# A nanobody against a Fictibacillus dehydratase medium subunit

The nanobody covers a patch of the Fictibacillus dehydratase medium subunit made of an exposed strand, neighbouring helices and loops, and the end of the chain. All structures and outcomes here are computer predictions, and no binding has been measured.

Target: MDDHKAVFVPIISQKVSSSISLKEMCAGLEEEGVPYRISAEPQEHSSSLPISILIKGNQFMIFHEKLPEGQSYLNGTAGLERWGGKNAARLVKGLPLCLE

Starting nanobody: QVQLQESGGGLVQAGGSLRLSCTTSGFDISKYALSWFRQAPGEEREFVGAIGRSSSNTDYADSVEGRFTISRDNAKNTFYLQMNSLKTEDTAVYYCARIYFDRDSSGTLNLNAVWGQGTQVTVSS

This is the structural model for those sequences.
Amino acid sequence: MDDHKAVFVPIISQKVSSSISLKEMCAGLEEEGVPYRISAEPQEHSSSLPISILIKGNQFMIFHEKLPEGQSYLNGTAGLERWGGKNAARLVKGLPLCLE
Amino acid sequence: QVQLQESGGGLVQAGGSLRLSCTTSGFDISKYALSWFRQAPGEEREFVGAIGRSSSNTDYADSVEGRFTISRDNAKNTFYLQMNSLKTEDTAVYYCARIYFDRDSSGTLNLNAVWGQGTQVTVSS
Repeated sequence: MDDHKAVFVPIISQKVSSSISLKEMCAGLEEEGVPYRISAEPQEHSSSLPISILIKGNQFMIFHEKLPEGQSYLNGTAGLERWGGKNAARLVKGLPLCLE
Repeated sequence: QVQLQESGGGLVQAGGSLRLSCTTSGFDISKYALSWFRQAPGEEREFVGAIGRSSSNTDYADSVEGRFTISRDNAKNTFYLQMNSLKTEDTAVYYCARIYFDRDSSGTLNLNAVWGQGTQVTVSS
């Protein structure tokens, strides 16, 4: 209605089969308490958060808006989705990445 | 060469217990976190839990919390997954993995793992 800047991490996931587990990615974000929205396409309304996630094929890519166009901050592959989601959330919060 | 090898899998009845081991070589395990994962046929690989460099720093998937315990023995280069109150839905191949970052030449971080080969756990009703 009047708020056009919702607070969430966009997760853009292709509709074609992907080996990246959305369930595990989202669990990582939820563990850190950061909201997210999943879509097949970039949404018309943008998020106020500087972090977004693209899932394509066997990879996920985490982007920060301050990086050059097309350059991701963090990439990962199938099996690592929980860590990917957790670290995307920590980037949102300005916390050190989880390396443990 | 960094290597991880799981062992201790097998057949167990529901309600039973099993302890998996992850024996490592080629790195100093006191400096790394380790994660356990599982994968049932036709399913995505699922996070089970992790233990940090400190043995008190543990995290578990909701589906196993309270039933599974991860521990480490740095002197033996070994990590463990103690599984209690097993259910048929716990049937899977269980993998251990060392999780790490590396930075490529473009400045992008890459989240990587060194995976074990897996050990089968089958829980019968």

Numbering runs sequentially along each chain, without an antibody scheme. At the start, the binder's CDR3 pairs with the backbone of target Y73 and N75, near the hydrophobic target residues L74, L80, W83 and L99. Each trial edits the template, meaning the best binder so far.

## Trial 1

Problem: What do F101Y, T108H and L111W do in CDR3?

Solution: They bring a large predicted loss. Template L111 rests against target L80 and W83, where tryptophan may be too bulky. The variant cannot be placed reliably, however, so the cause is uncertain.

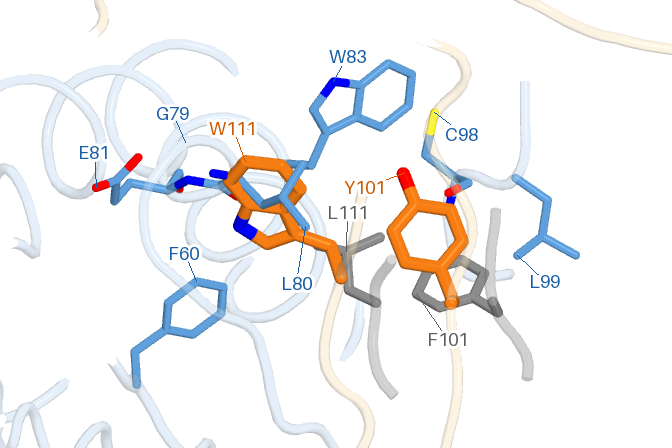
F101Y and L111W overlaid on the template near target W83 and L99, with old side chains gray, new ones orange and target residues blue. Only one of the repeated predictions is pictured each time, with dashes for its possible hydrogen bonds; the discussion ignores those that don't recur across predictions.

## Trial 2

Problem: How do A33Y, L111F and N112I fare?

Solution: The variant is expected to be a much weaker binder, and its position is unresolved. Binder A33 and N112 make little contact beforehand, so suspicion falls on the larger ring at 111, without excluding the other edits.

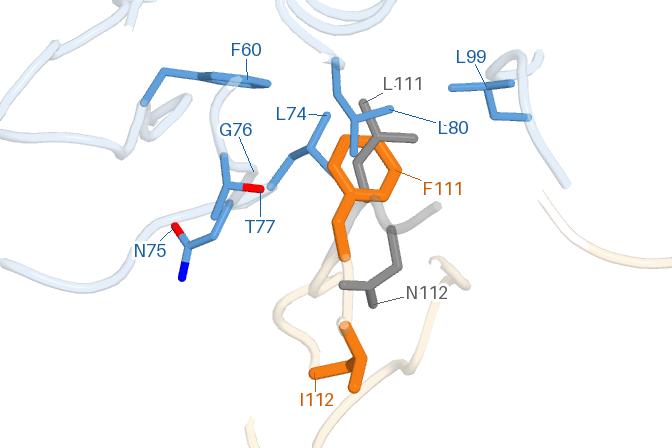
L111F and N112I near target L74, N75 and L80.

## Trial 3

Problem: What follows from T108Q and L111T?

Solution: A large loss is predicted, with no dependable binding geometry. Template T108 hydrogen-bonds to the backbone of target S72. Longer glutamine may miss that bond, while threonine at 111 offers less hydrophobic surface than leucine.

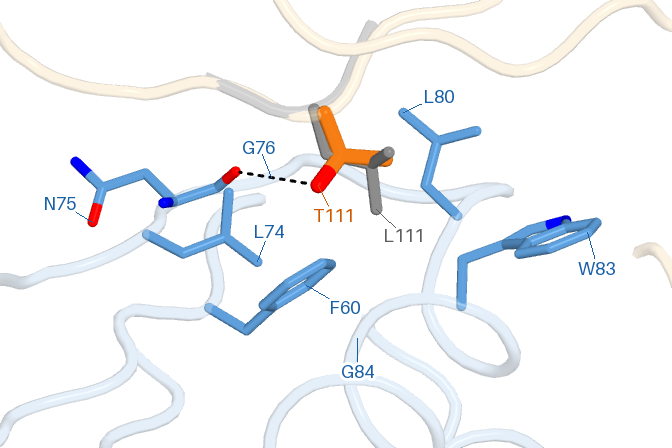
L111T near target L80 and W83.

## Trial 4

Problem: What happens with R53E, I99T and A113D?

Solution: Predicted binding falls sharply, and the new contacts are uncertain. Template I99 touches target W83 and template A113 touches target L80, so polar replacements plausibly suit them poorly. Binder E53 might also repel target E100.

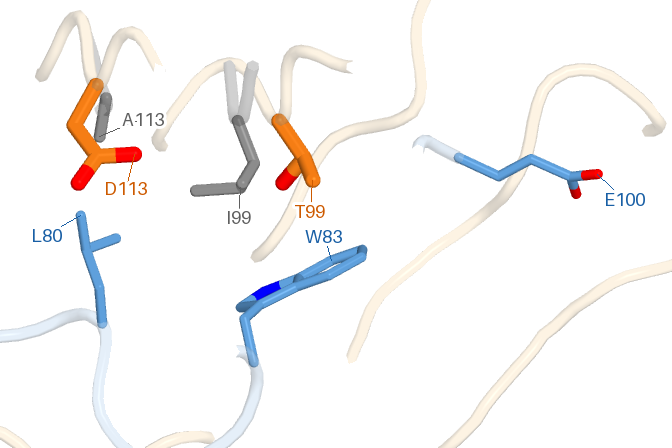
I99T and A113D overlaid on the template near target L80 and W83.

## Trial 5

Problem: How does CDR3 respond to L109Q and N110P?

Solution: The predicted loss is large, leaving no trustworthy placement. Template L109 pairs with the target strand and leans on target L74. Glutamine is less hydrophobic, and proline next door may distort the pairing.

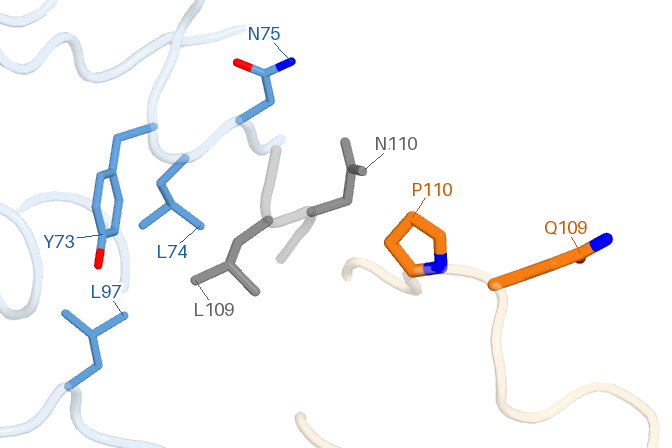
L109Q and N110P overlaid on the template beside target Y73, L74 and N75.

## Trial 6

Problem: What is the effect of S35I and N112M?

Solution: A weaker binder is expected. In CDR1, I35 packs against target W83, which serine only grazes, while binder 112 stays marginal. Elsewhere, binder F47 loses its backbone hydrogen bond to target E24 and binder W115 leaves target L80, perhaps outweighing the new packing.

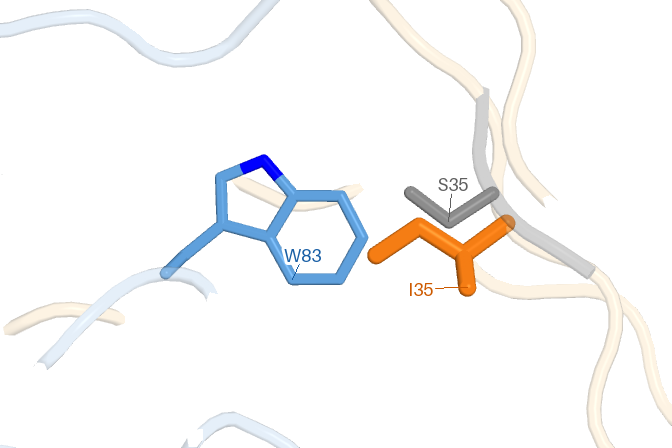
S35I beside target W83.

## Trial 7

Problem: What comes of F101H and N110H?

Solution: This is a predicted gain, and both edits enter the template. Binder F101 touches target L74, L97, C98 and L99; H101 keeps only L99. Binder H110 settles against target N75, which asparagine only brushes. Binder F37, I99 and L111 also gain contact with target W83, E100 and L99, respectively. The interface may fit better overall, but neither histidine can be credited alone.

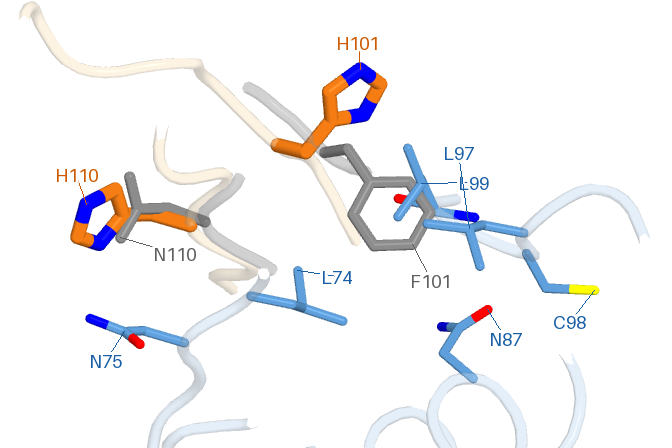
F101H and N110H near target N75 and L99.

## Trial 8

Problem: How do R53Y and I99M compare with the template?

Solution: They give a large predicted loss. Binder M99 keeps target L80 and W83 but trades E100 for L99, and binder Y53 hardly reaches the target. Binder F37 loses target W83, suggesting that methionine disturbs nearby packing.

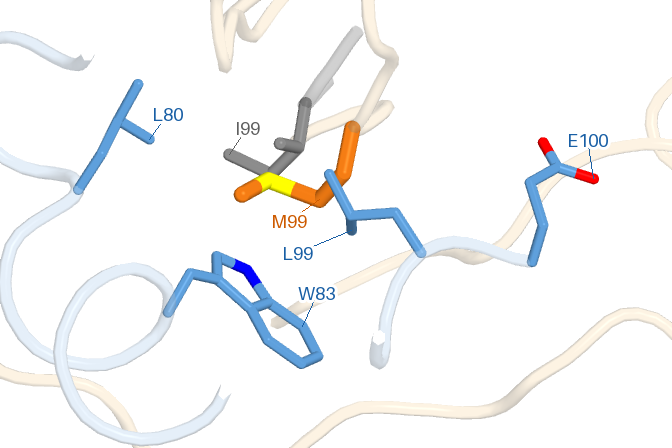
I99M among target L80, W83, L99 and E100.

## Trial 9

Problem: What do A33V, T108S and A113K change?

Solution: Much weaker binding is expected, and no reliable complex emerges. Serine retains the hydroxyl that could bond to target S72, so charged lysine beside hydrophobic target L80 seems a likelier cause.

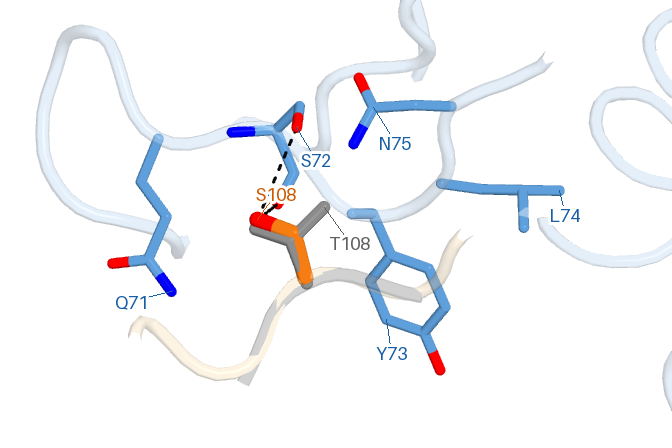
T108S near target Q71 and S72.

## Trial 10

Problem: Where do A50W, T108H and L109I lead?

Solution: The result is a large predicted loss, with the binder's orientation unsettled. Histidine removes the hydroxyl facing target S72, and tryptophan adds considerable bulk to CDR2, but the effects cannot be separated.

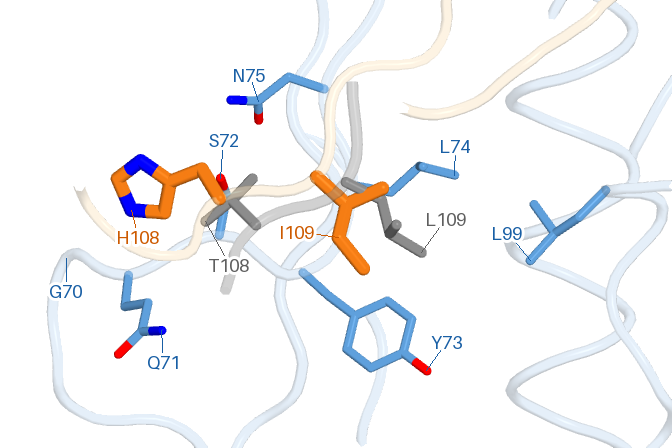
L109I and T108H along target S72, Y73 and L74.

## Trial 11

Problem: What happens with H101L and H110F?

Solution: A loss is predicted. Binder L101 adds target L97 and binder F110 adds target T77, both keeping the histidines' partners. Yet binder F37 and I99 lose target W83 and E100, and binder S106 loses its backbone hydrogen bond to target Q71. Local packing may come at a cost elsewhere.

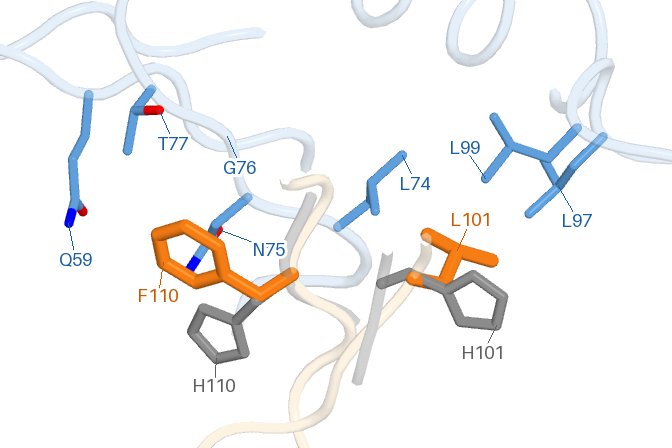
H110F and H101L near target N75, T77, L97 and L99.

## Trial 12

Problem: How do H101M and T108N perform?

Solution: This variant is expected to be a far weaker binder. Binder 101 shifts from target L99 to L74 and L97, and N108 loses threonine's bond to target S72. The contacts lost in trial 11 vanish again, hinting that H101 helps maintain them.

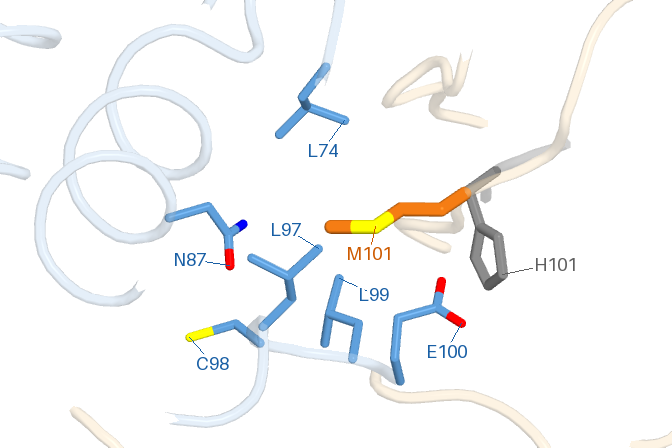
H101M near target L74, L97 and L99.

## Trial 13

Problem: What results from A33L, N112L and A113L?

Solution: Together they yield a predicted gain and join the template. In CDR1, L33 reaches target W83, L99 and E100, where alanine only skims E100. Binder L113 adds target G79 to L80, while binder L112 remains peripheral. Binder R53 now lies against target E100, and binder E46 no longer sits near like-charged target E24. Fuller hydrophobic coverage and less repulsion may outweigh lost framework contacts with target S21 and E24.

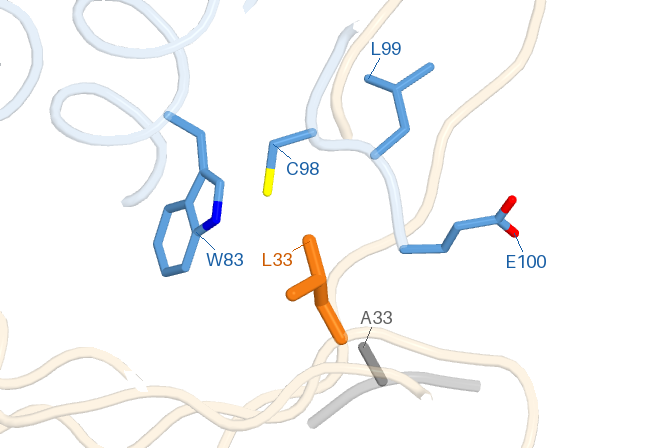
A33L beside target W83, L99 and E100.

## Trial 14

Problem: What is the effect of G52H, L109M and L111S?

Solution: The predicted loss is large. Strand pairing survives, but binder M109 loses target L99, and binder S111 loses target L74 and L80. Binder H52 makes only glancing contact. Backbone bonds apparently cannot replace hydrophobic packing, even with a new salt bridge from binder D59 to target K86.

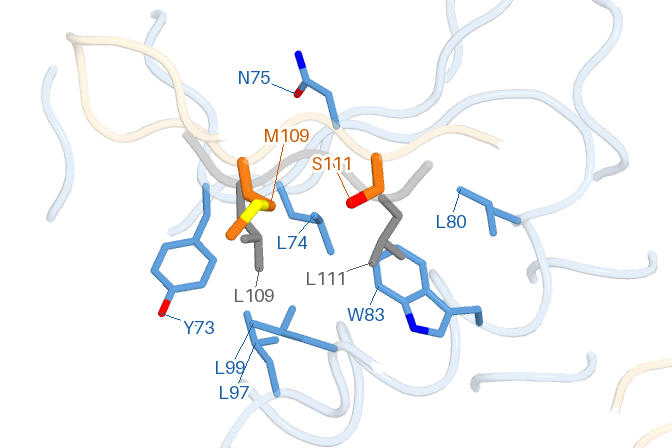
L111S and L109M near target L74, L80 and W83.

## Trial 15

Problem: How do L33F, R53N and L109I fare?

Solution: A much weaker binder is expected. Binder F33 loses target L99 but gains a backbone bond to target E100, while binder I109 retains leucine's contacts. Binder N53 gives up arginine's packing and salt bridge with target E100, a plausible but unisolated cause.

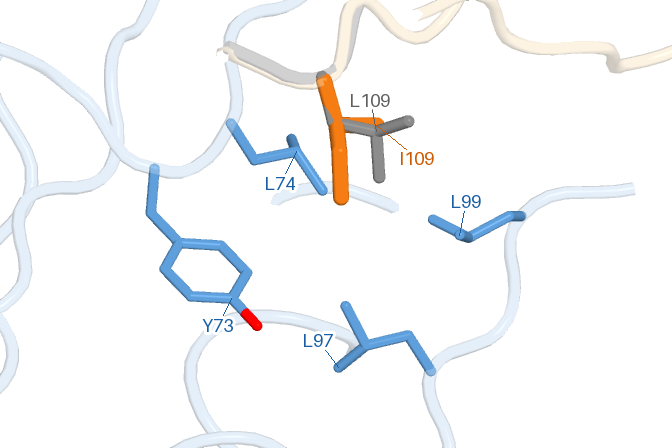
L109I beside target Y73, L74 and L99.

## Trial 16

Problem: What do K31R and N57D do?

Solution: They produce a predicted loss. Before and after, binder 31 only brushes target E100 and binder 57 has no lasting contact. The contacts do not explain this result.

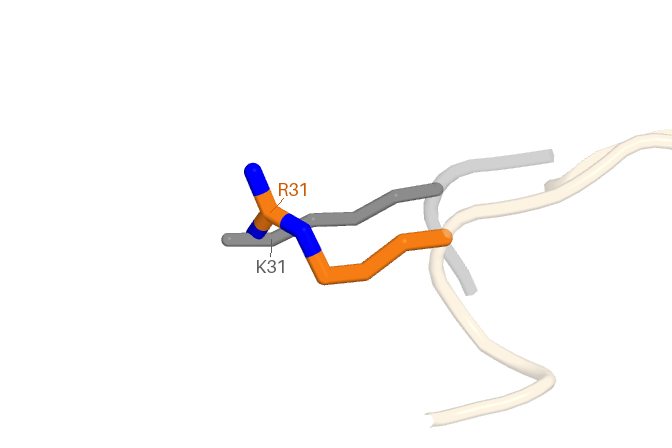
K31R, with no target residue close enough to draw.

## What this target wants

The best design comes from trial 13 and carries A33L, F101H, N110H, N112L and A113L, a large predicted gain over the start.

Final nanobody: QVQLQESGGGLVQAGGSLRLSCTTSGFDISKYLLSWFRQAPGEEREFVGAIGRSSSNTDYADSVEGRFTISRDNAKNTFYLQMNSLKTEDTAVYYCARIYHDRDSSGTLHLLLVWGQGTQVTVSS

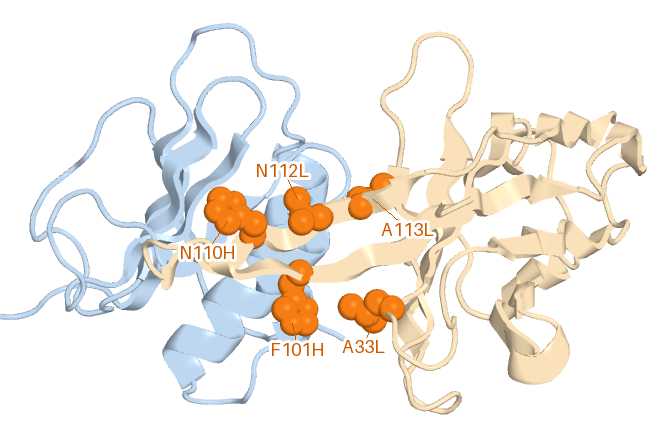
The final complex, with the target pale blue, the binder pale orange and side chains that differ from the start as orange spheres.

The predictions favor a CDR3 that pairs with target Y73 and N75 while placing leucines at binder 109 and 111 against the hydrophobic patch. Aliphatic binder residues L33, I99 and L113 extend that cover over target L80, W83 and L99, helped by framework F37 and F47. Around this core, they favor binder T108 bonding to target S72, histidines at binder 101 and 110, and positively charged binder R53 beside target E100.

The predictions disfavor aromatic or small polar residues at binder 111, charge at 113, proline within the paired strand, and extra packing that costs existing hydrogen bonds without enough in return. Because every trial combines edits, these preferences for individual positions remain inferences.